Interviewer: An aspartate near the end of the target chain pairs with arginines from our binder, an antibody Fv. The target is a Halobacterial output domain-containing protein.

The target sequence is: MTLQEGQRVKLAADLRLTDPIEVSGAVIGILSLAADTAGTVEEVVEHVREDADVREYERLKSLLDSYGDGMPPESRRQLEEKVGALHPAWAAFQEQGPLVTVQVRFDNGLILSASPQDLYVSV

The starting antibody is: VH: EVQLVESGAEVKKPGSSVKVSCKASGGDFNGYSFSWVRQAPGQGLEWMGGIMVIMGAENYAQKFQGRVTITADRSTSTVYMELSGLRSEDTAVYYCARRNIYTGNRALLLWGRGTLVTVSS VL: QSVLTQPPSASGTPGQRVTISCSGSSSNIGSHDVYWYQQLPGTAPKLLIYRNNERRSGVPDRFSGSKSGTSASLAISGLRSEDEADYYCATSRGILGPWVFGGGTKLTVL

Co-folded model of the target and the binder:
């Protein structure tokens, strides 16, 4: 499920927001949020991902699709081989989908920016 | 090559503890959550718990609450699972597996080959 | 007993179509996407189907997933001997699970 701006959500699990705070080797505090802490989605950001093998696959695939029918057979075969060698990296990248982060304002006043969508469930 | 490499097989006595490591290669450690899934001989898959590396958040299956601890070491890109109070029914193959936390695909896409832990007297 | 119920076994002959069911409830299949994992003998599970009906890259199109209400199904058409494996349906509530696996179905190809 893709989150939308204005959607009511709650945390799916307890979160520890910081490492334990230590003074002279003793833990003095931990900042955390409990499961089911409610909030509102304020922002949803889709991030562009870059991967060198994915870029090369897309470049070579575009050449094959655009010019392949006009290539000498040996040139076409070599290009198909290179595209095929990169396809697994491209496919693995695609099945993850876009990278998405959200900003949630919790009812207690805390804001989590750039957090994973899947940290939350619908209320 | 991106892979998860678990520590080697172990033989343990009842009542003791085991700590299994899972080293992630490829340097992508901080953007993932890791799960531990076990499988007793001839049995199905059983999720034990998981950790989200970047926010230090952990969750455990109720069955293992109080006996299992999952930790991560960002400096070595390694996740650990420690199970205490071992019994014969804890004999199983223990898998680590991961997903990217920022994508819409919840699937555990990358799995280790598993570590056999045998509990016998 | 598993929260997600699968038949413990299924069988077919090469070329046949086999379906594997997965029954759950409104709190799991009814609210969350279904994932299918294949486990070949002696190996780790691997993702086959994600988000109910999406095939992982490299998975033949004779594998298909579907979901209706609180039940899900994996269909394998054109059955081959290499499809002999254990199949698990699963759901997750989020980044930290909990993952819930079905009990698994052993598929035998006769």
């Amino acid at each position: 499920m893709t989150l939308q701006e204005g959607q009511r959500v709650k945390l799916a699990a307890d979160l520890r927001l910081t490492d334990p705070i230590e003074v002279s080797g003793a833990v003095i505090g931990i900042l955390s949020l409990a499961a089911d802490t409610a909030g509102t989605v304020e922002e949803v950001v889709e991030h562009v991902r870059e991967d060198a093998d994915v870029r090369e696959y897309e470049r070579l695939k575009s050449l094959l699709d655009s010019y392949g029918d006009g290539m000498p057979p040996e040139s076409r075969r070599q290009l198909e081989e290179k595209v095929g060698a990169l396809h697994p990296a491209w496919a693995a990248f695609q099945e993850q989908g876009p990278l998405v982060t959200v900003q949630v304002r919790f009812d207690n006043g805390l804001i989590l920016s750039a957090s994973p969508q899947d940290l939350y469930v619908s209320v | 090559e991106v892979q998860l490499v678990e520590s080697g097989a172990e033989v343990k006595k009842p009542g003791s503890s085991v700590k299994v490591s899972c080293k992630a290669s490829g340097g992508d450690f901080n953007g993932y959550s890791f799960s531990w899934v076990r499988q007793a001989p001839g049995q199905g898959l059983e999720w034990m718990g998981g950790i989200m590396v970047i926010m230090g958040a952990e969750n455990y299956a109720q069955k293992f609450q109080g006996r299992v601890t999952i930790t991560a070491d960002r400096s070595t890109s390694t996740v650990y699972m420690e199970l205490s109070g071992l019994r014969s029914e804890d004999t199983a193959v223990y898998y680590c597996a991961r997903r990217n936390i920022y994508t819409g695909n919840r699937a555990l896409l990358l799995w280790g080959r598993g570590t056999l832990v045998t509990v016998s007297s | 007993q598993s929260v997600l119920t699968q038949p413990p076994s299924a069988s077919g002959t090469p070329g046949q179509r086999v379906t594997i069911s997965c029954s759950g409830s409104s709190s799991n299949i009814g609210s969350h996407d279904v994932y299918w994992y294949q486990q070949l003998p002696g190996t780790a599970p691997k993702l086959l189907i994600y988000r109910n009906n999406e095939r992982r890259s490299g998975v033949p199109d004779r594998f298909s997933g579907s979901k209706s209400g609180t039940s899900a199904s994996l269909a394998i058409s054109g059955l081959r001997s290499e499809d002999e494996a254990d199949y698990y349906c699963a759901t997750s509530r989020g980044i930290l699970g909990p993952w819930v696996f079905g009990g698994g179905t052993k598929l035998t190809v006769l």

How should we read what follows?

Designer: Every structure and binding effect here is computed, not measured. H: and L: mark the heavy and light chains, each numbered sequentially, and residues without a prefix are the target's. That aspartate is D118, and its partners are H:R99 and H:R106 in CDR-H3.

Interviewer: Take H:V53A, in CDR-H2. The valine has no steady contact with the target. What happens?

Designer: The modelled interaction gets stronger, and this becomes the current lead. The alanine only grazes T18, but the pose shifts: H:I101 reaches L99, and H:Y102 leaves V100, T101 and P116 for R49 and Q96. The benefit is probably indirect.

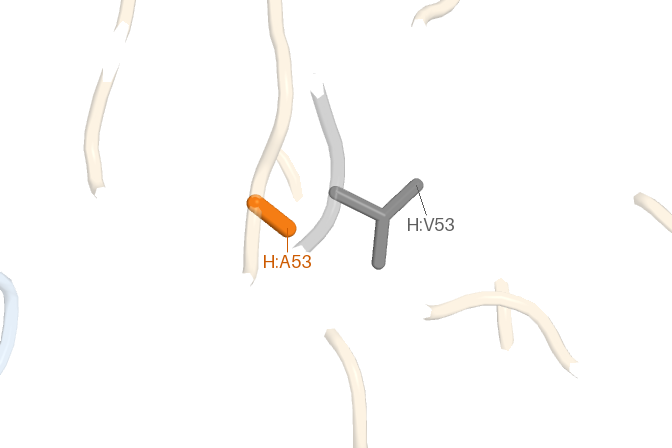
The site of H:V53A has no target residue near enough to draw; close-ups show old side chains in gray, new ones in orange and target residues in blue. In every panel, a dashed line is a polar contact in that particular model; the text counts only contacts that most of the models share.

Interviewer: H:R106W replaces an arginine that lies against D118 and forms a salt bridge with it.

Designer: It is predicted to impair binding severely. Tryptophan hardly reaches D118, and its neutral ring presumably cannot replace the charge pairing.

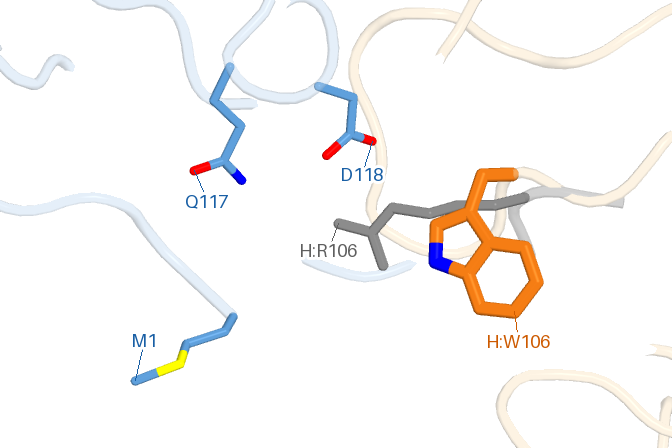
H:R106W is shown with target M1, Q117 and D118.

Interviewer: And H:R106Y, exchanging the same salt bridge partner for a ring with a hydroxyl?

Designer: That ranks far worse than the current lead. Tyrosine hydrogen-bonds to E95 and rests against E95 and Q96, but leaves D118. Both aromatic replacements suggest that the positive charge matters here.

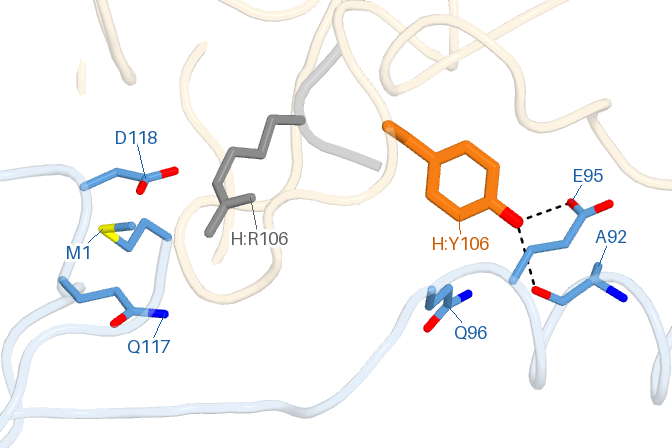
H:R106Y appears with target residues including E95, Q96 and D118.

Interviewer: Next door is H:N105L. The asparagine touches E95, with side-chain and backbone hydrogen bonds.

Designer: The modelled interaction is essentially unchanged, so the edit is not kept. Leucine preserves the backbone bond and the packing, while L:R56 gains a salt bridge to E95. The amide seems dispensable.

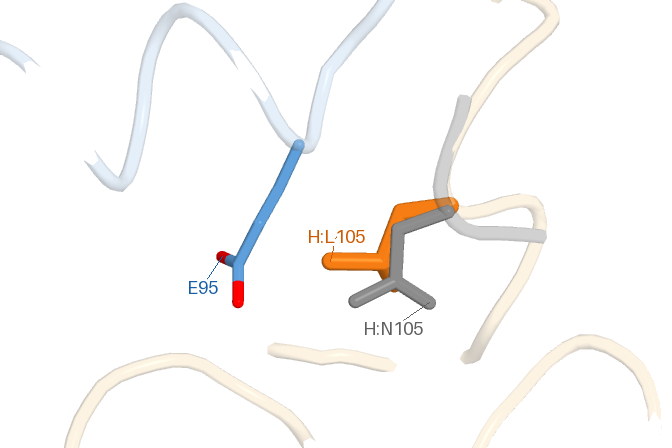
H:N105L is drawn beside target E95.

Interviewer: What about H:M55L, in CDR-H2, where methionine rests on L112?

Designer: It ranks about the same, and methionine stays. Leucine lies against L119 instead, apparently trading one hydrophobic contact for a similar one.

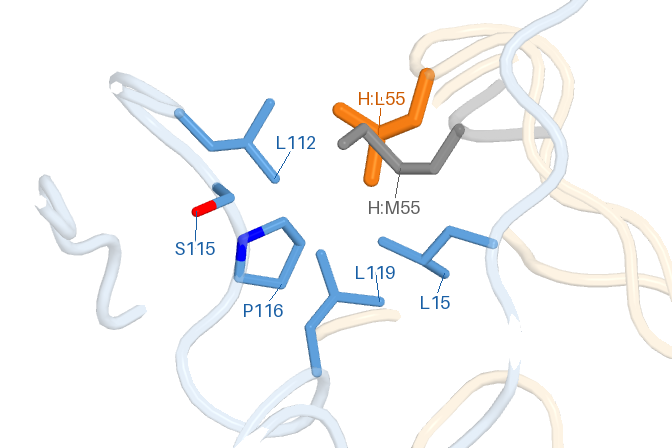
H:M55L is shown with target L15, L112, S115, P116 and L119.

Interviewer: Consider H:G56D+H:Y102N+H:T103R+H:L109F. H:G56 bonds to the R16 backbone, and H:Y102 lies against R49, Q96, P98 and L99. H:T103 bonds to the P98 backbone and touches V100 and Q117, while H:L109 just brushes E95.

Designer: The combination is computed to be highly unfavorable. The pose moves, H:N102 and H:R103 make only glancing contacts, and H:F109 still just brushes E95. H:D56 bonds to T18 but sits near the like charge of D19. Lost packing and repulsion may both contribute, though no single edit can be blamed.

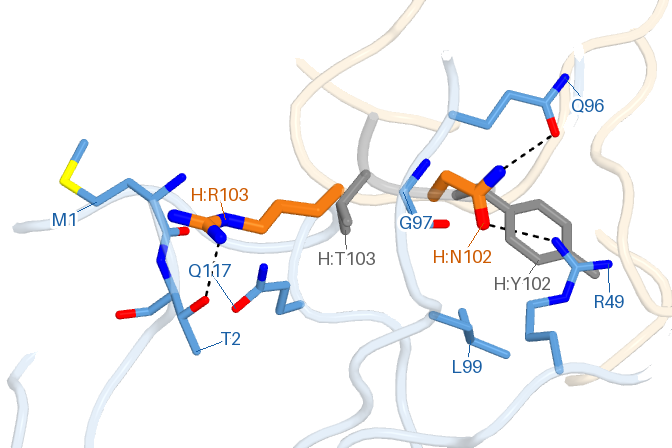
H:Y102N+H:T103R is shown with target residues including R49, Q96 and L99.

Interviewer: H:M55Y returns to the methionine on L112. How does an aromatic side chain fare?

Designer: It is predicted to stabilize the complex, and it joins the current lead. Tyrosine settles against L15, L17, P116 and L119, with a backbone hydrogen bond to R16. As the pose shifts, H:Y102 returns to V100, T101 and P116. The broad ring probably covers this hydrophobic patch better than methionine or leucine.

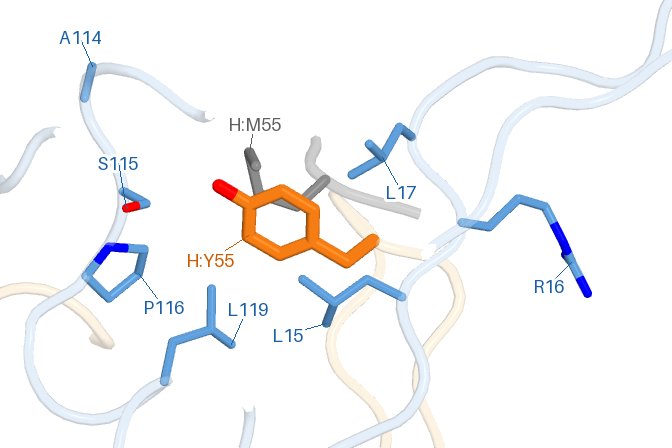
H:M55Y appears with target residues including L15, L17, P116 and L119.

Interviewer: L:D33N removes a negative charge in CDR-L1, from a residue with no stable target contact.

Designer: Predicted binding holds level, and the edit is dropped. Asparagine finds no steady partner either, which likely explains the indifference.

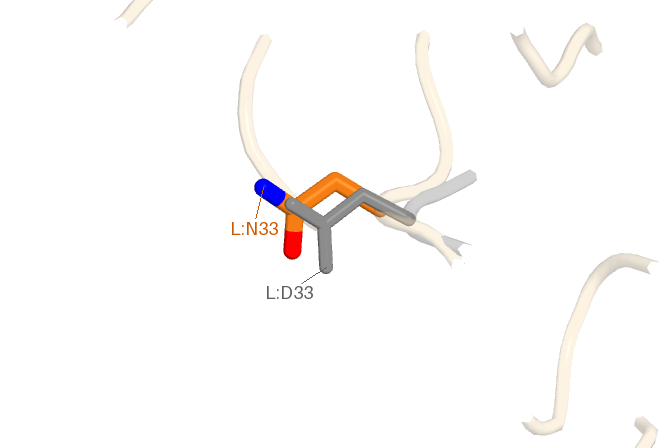
The site of L:D33N has no target residue close enough to show.

Interviewer: Now H:T103L+H:N105L+L:N53D+L:R93E. In the current lead, H:T103 touches Q96, and the others have no lasting contacts.

Designer: This variant ranks better, and all its edits carry forward. In a shifted pose, H:L103 nestles against A89, A92, F93 and L99, and H:L105 meets P88. Neither light-chain edit gains a steady contact. Covering the helix's nonpolar face is a plausible reason, but nothing isolates it, and H:N105L alone is neutral in the earlier setting.

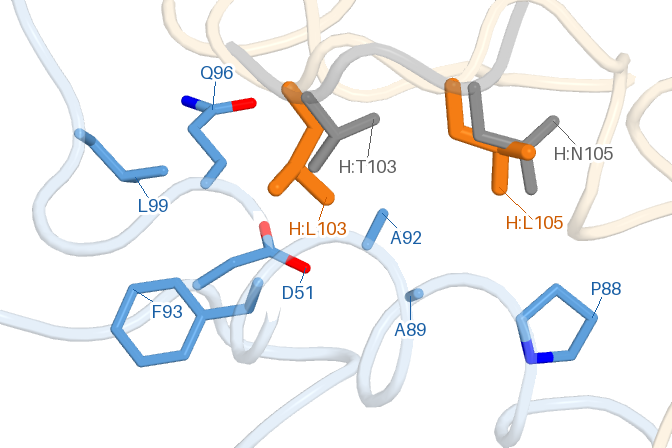
H:T103L+H:N105L is shown with target residues including P88, A89, A92, F93 and L99, the old binder laid onto the new pose.

Interviewer: Then comes H:Y55R+H:G56D+H:L105P+L:S57A. H:Y55 now lies on L17 and L112 and hydrogen-bonds to S113 and S115. H:G56 bonds through its backbone to T18, H:L105 touches P88, and L:S57 touches H87 with a backbone bond.

Designer: Together they are predicted to destabilize the complex greatly. No reliable pose emerges, so the new contacts are unknown. Arginine may suit the leucine patch poorly, and proline may distort CDR-H3, but the edits cannot be separated.

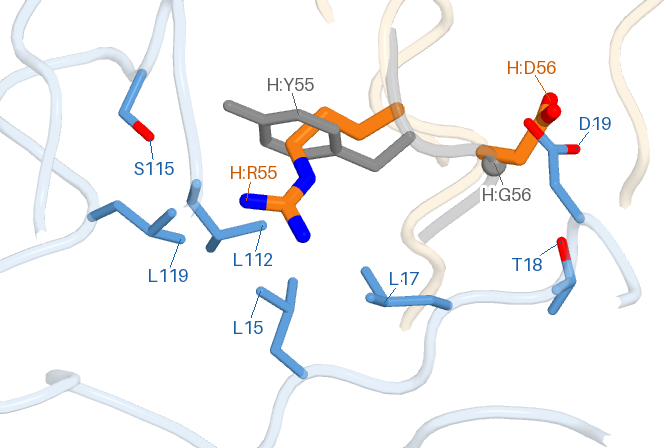
H:Y55R+H:G56D is laid onto the earlier design's pose, with target residues including L17, T18, D19 and L112.

Interviewer: H:G26I adds bulk in CDR-H1, where glycine only skims A52.

Designer: The modelled interaction gets much weaker. Isoleucine makes no steady contact, H:L103 loses L99, and H:Y55 gains packing on S115. These small changes don't explain the size of the drop. The loop may need glycine's backbone freedom.

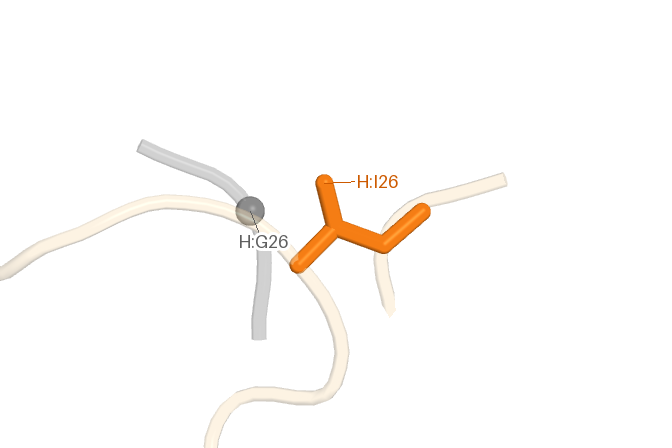
The site of H:G26I is shown with the old binder laid onto the new pose and no target residue in drawing range.

Interviewer: What of H:N100H? This CDR-H3 asparagine sits against D51 and hydrogen-bonds to it.

Designer: The edit is computed to be strongly unfavorable. The pose shifts, and histidine loses D51, making only faint contact with E95. The compact amide probably fits beside that carboxylate in a way the ring cannot.

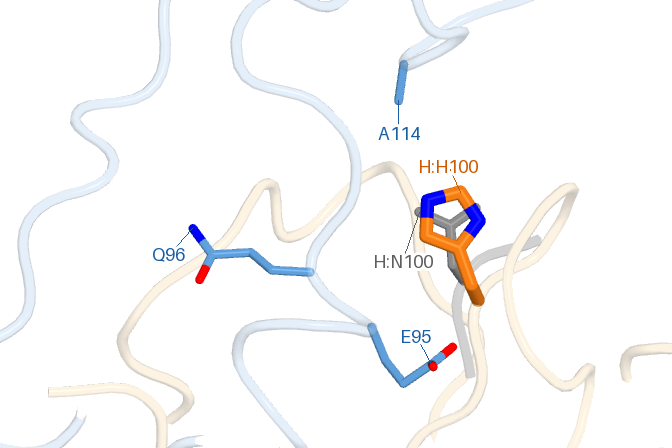
H:N100H appears with target E95, Q96 and A114, the old binder laid onto the new pose.

Interviewer: L:I95R puts a positive charge in CDR-L3, where isoleucine rests on P116 and D118.

Designer: It ranks far worse, and no trustworthy pose is found. Any reason is tentative: arginine may sacrifice nonpolar packing on P116 and crowd the arginines already at D118.

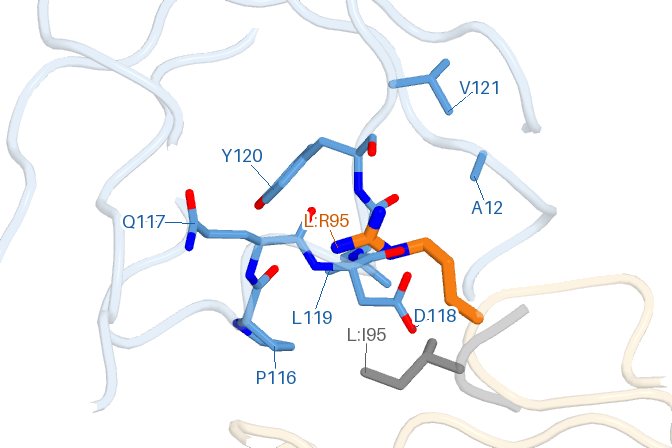
L:I95R is laid onto the earlier design's pose, with target residues including P116, D118 and L119.

Interviewer: H:Y102W enlarges a ring that lies on L99, T101 and P116. The tyrosine also hydrogen-bonds to Q96 and the A114 backbone.

Designer: The modelled interaction gets weaker. Tryptophan keeps the packing and adds S115, but the hydrogen bonds disappear, the pose shifts and L:I95 loses P116. Tyrosine's size and hydroxyl seem the better match.

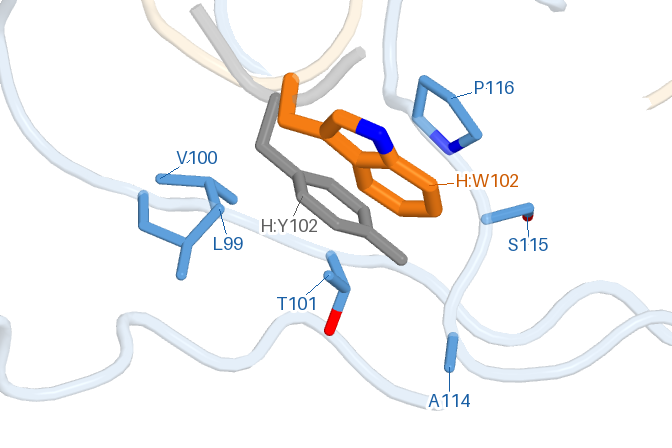
H:Y102W is drawn with target residues including L99, T101, A114 and P116.

Interviewer: H:R99K keeps the positive charge at a position that forms a salt bridge with D118.

Designer: That is predicted to impair binding. The pose moves and lysine scarcely meets D118, although L:S57 picks up P88 and A92. Arginine's reach and broad charged tip probably matter as well as its charge.

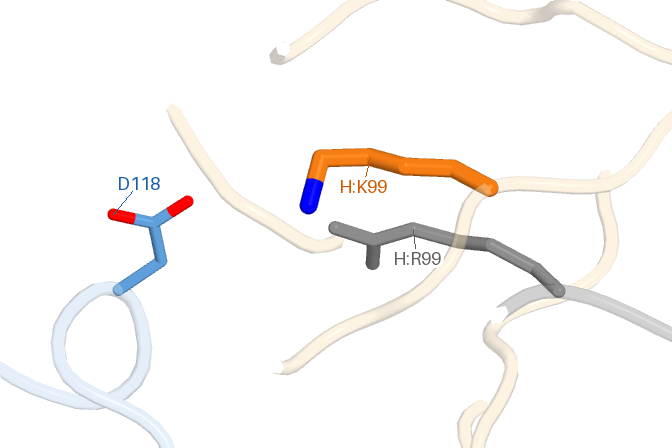
H:R99K is shown beside target D118.

Interviewer: And H:I54L+H:R99V+H:N100M+L:R51K? H:I54 touches A114, H:R99 pairs with D118, H:N100 bonds to D51, and L:R51 forms a salt bridge with E95.

Designer: This ranks far worse, with no dependable pose. Removing the partners of D118 and D51 is a likely cause, consistent with the single edits at those positions, but each edit's share is unknown.

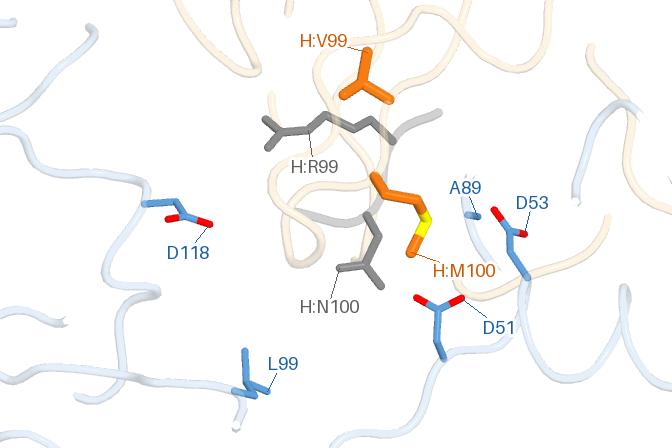
H:R99V+H:N100M appears with target residues including D51, D53 and D118.

Interviewer: Which design is best overall?

Designer: The one carrying H:V53A+H:M55Y+H:T103L+H:N105L+L:N53D+L:R93E. It ranks far better than the start, and its interface is predicted with confidence.

Its sequence is: VH: EVQLVESGAEVKKPGSSVKVSCKASGGDFNGYSFSWVRQAPGQGLEWMGGIMAIYGAENYAQKFQGRVTITADRSTSTVYMELSGLRSEDTAVYYCARRNIYLGLRALLLWGRGTLVTVSS VL: QSVLTQPPSASGTPGQRVTISCSGSSSNIGSHDVYWYQQLPGTAPKLLIYRNDERRSGVPDRFSGSKSGTSASLAISGLRSEDEADYYCATSEGILGPWVFGGGTKLTVL

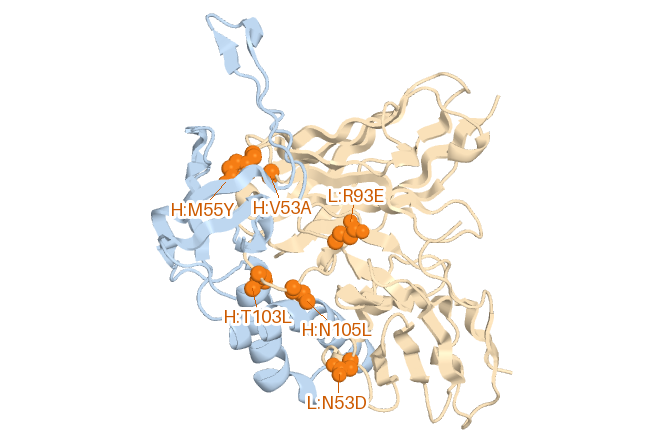
The whole final complex shows the target in pale blue, the binder in pale orange and side chains that differ from the start as orange spheres.

Interviewer: So what does this target want from a binder?

Designer: The predictions favor specific partners for its acidic residues: arginines at H:R99 and H:R106 for D118, and a small amide at H:N100 for D51. The final model also pairs H:R98 with D53 and L:R51 with E95, though neither is tested alone.

For the nonpolar patches, they favor tyrosine at H:Y55 against L17 and L112, tyrosine at H:Y102 over L99, T101 and P116, and isoleucine at L:I95. Leucines at H:L103 and H:L105 appear to suit the helix from P88 to F93, on evidence from a combined variant. Away from close contact, small residues are preferred at H:A53 and H:G26.

They argue against aromatics in place of H:R106, lysine for H:R99, histidine for H:N100, tryptophan for H:Y102 and arginine for L:I95. Even on this acidic surface, a positive charge seems useful only where its side chain fits and reaches a partner.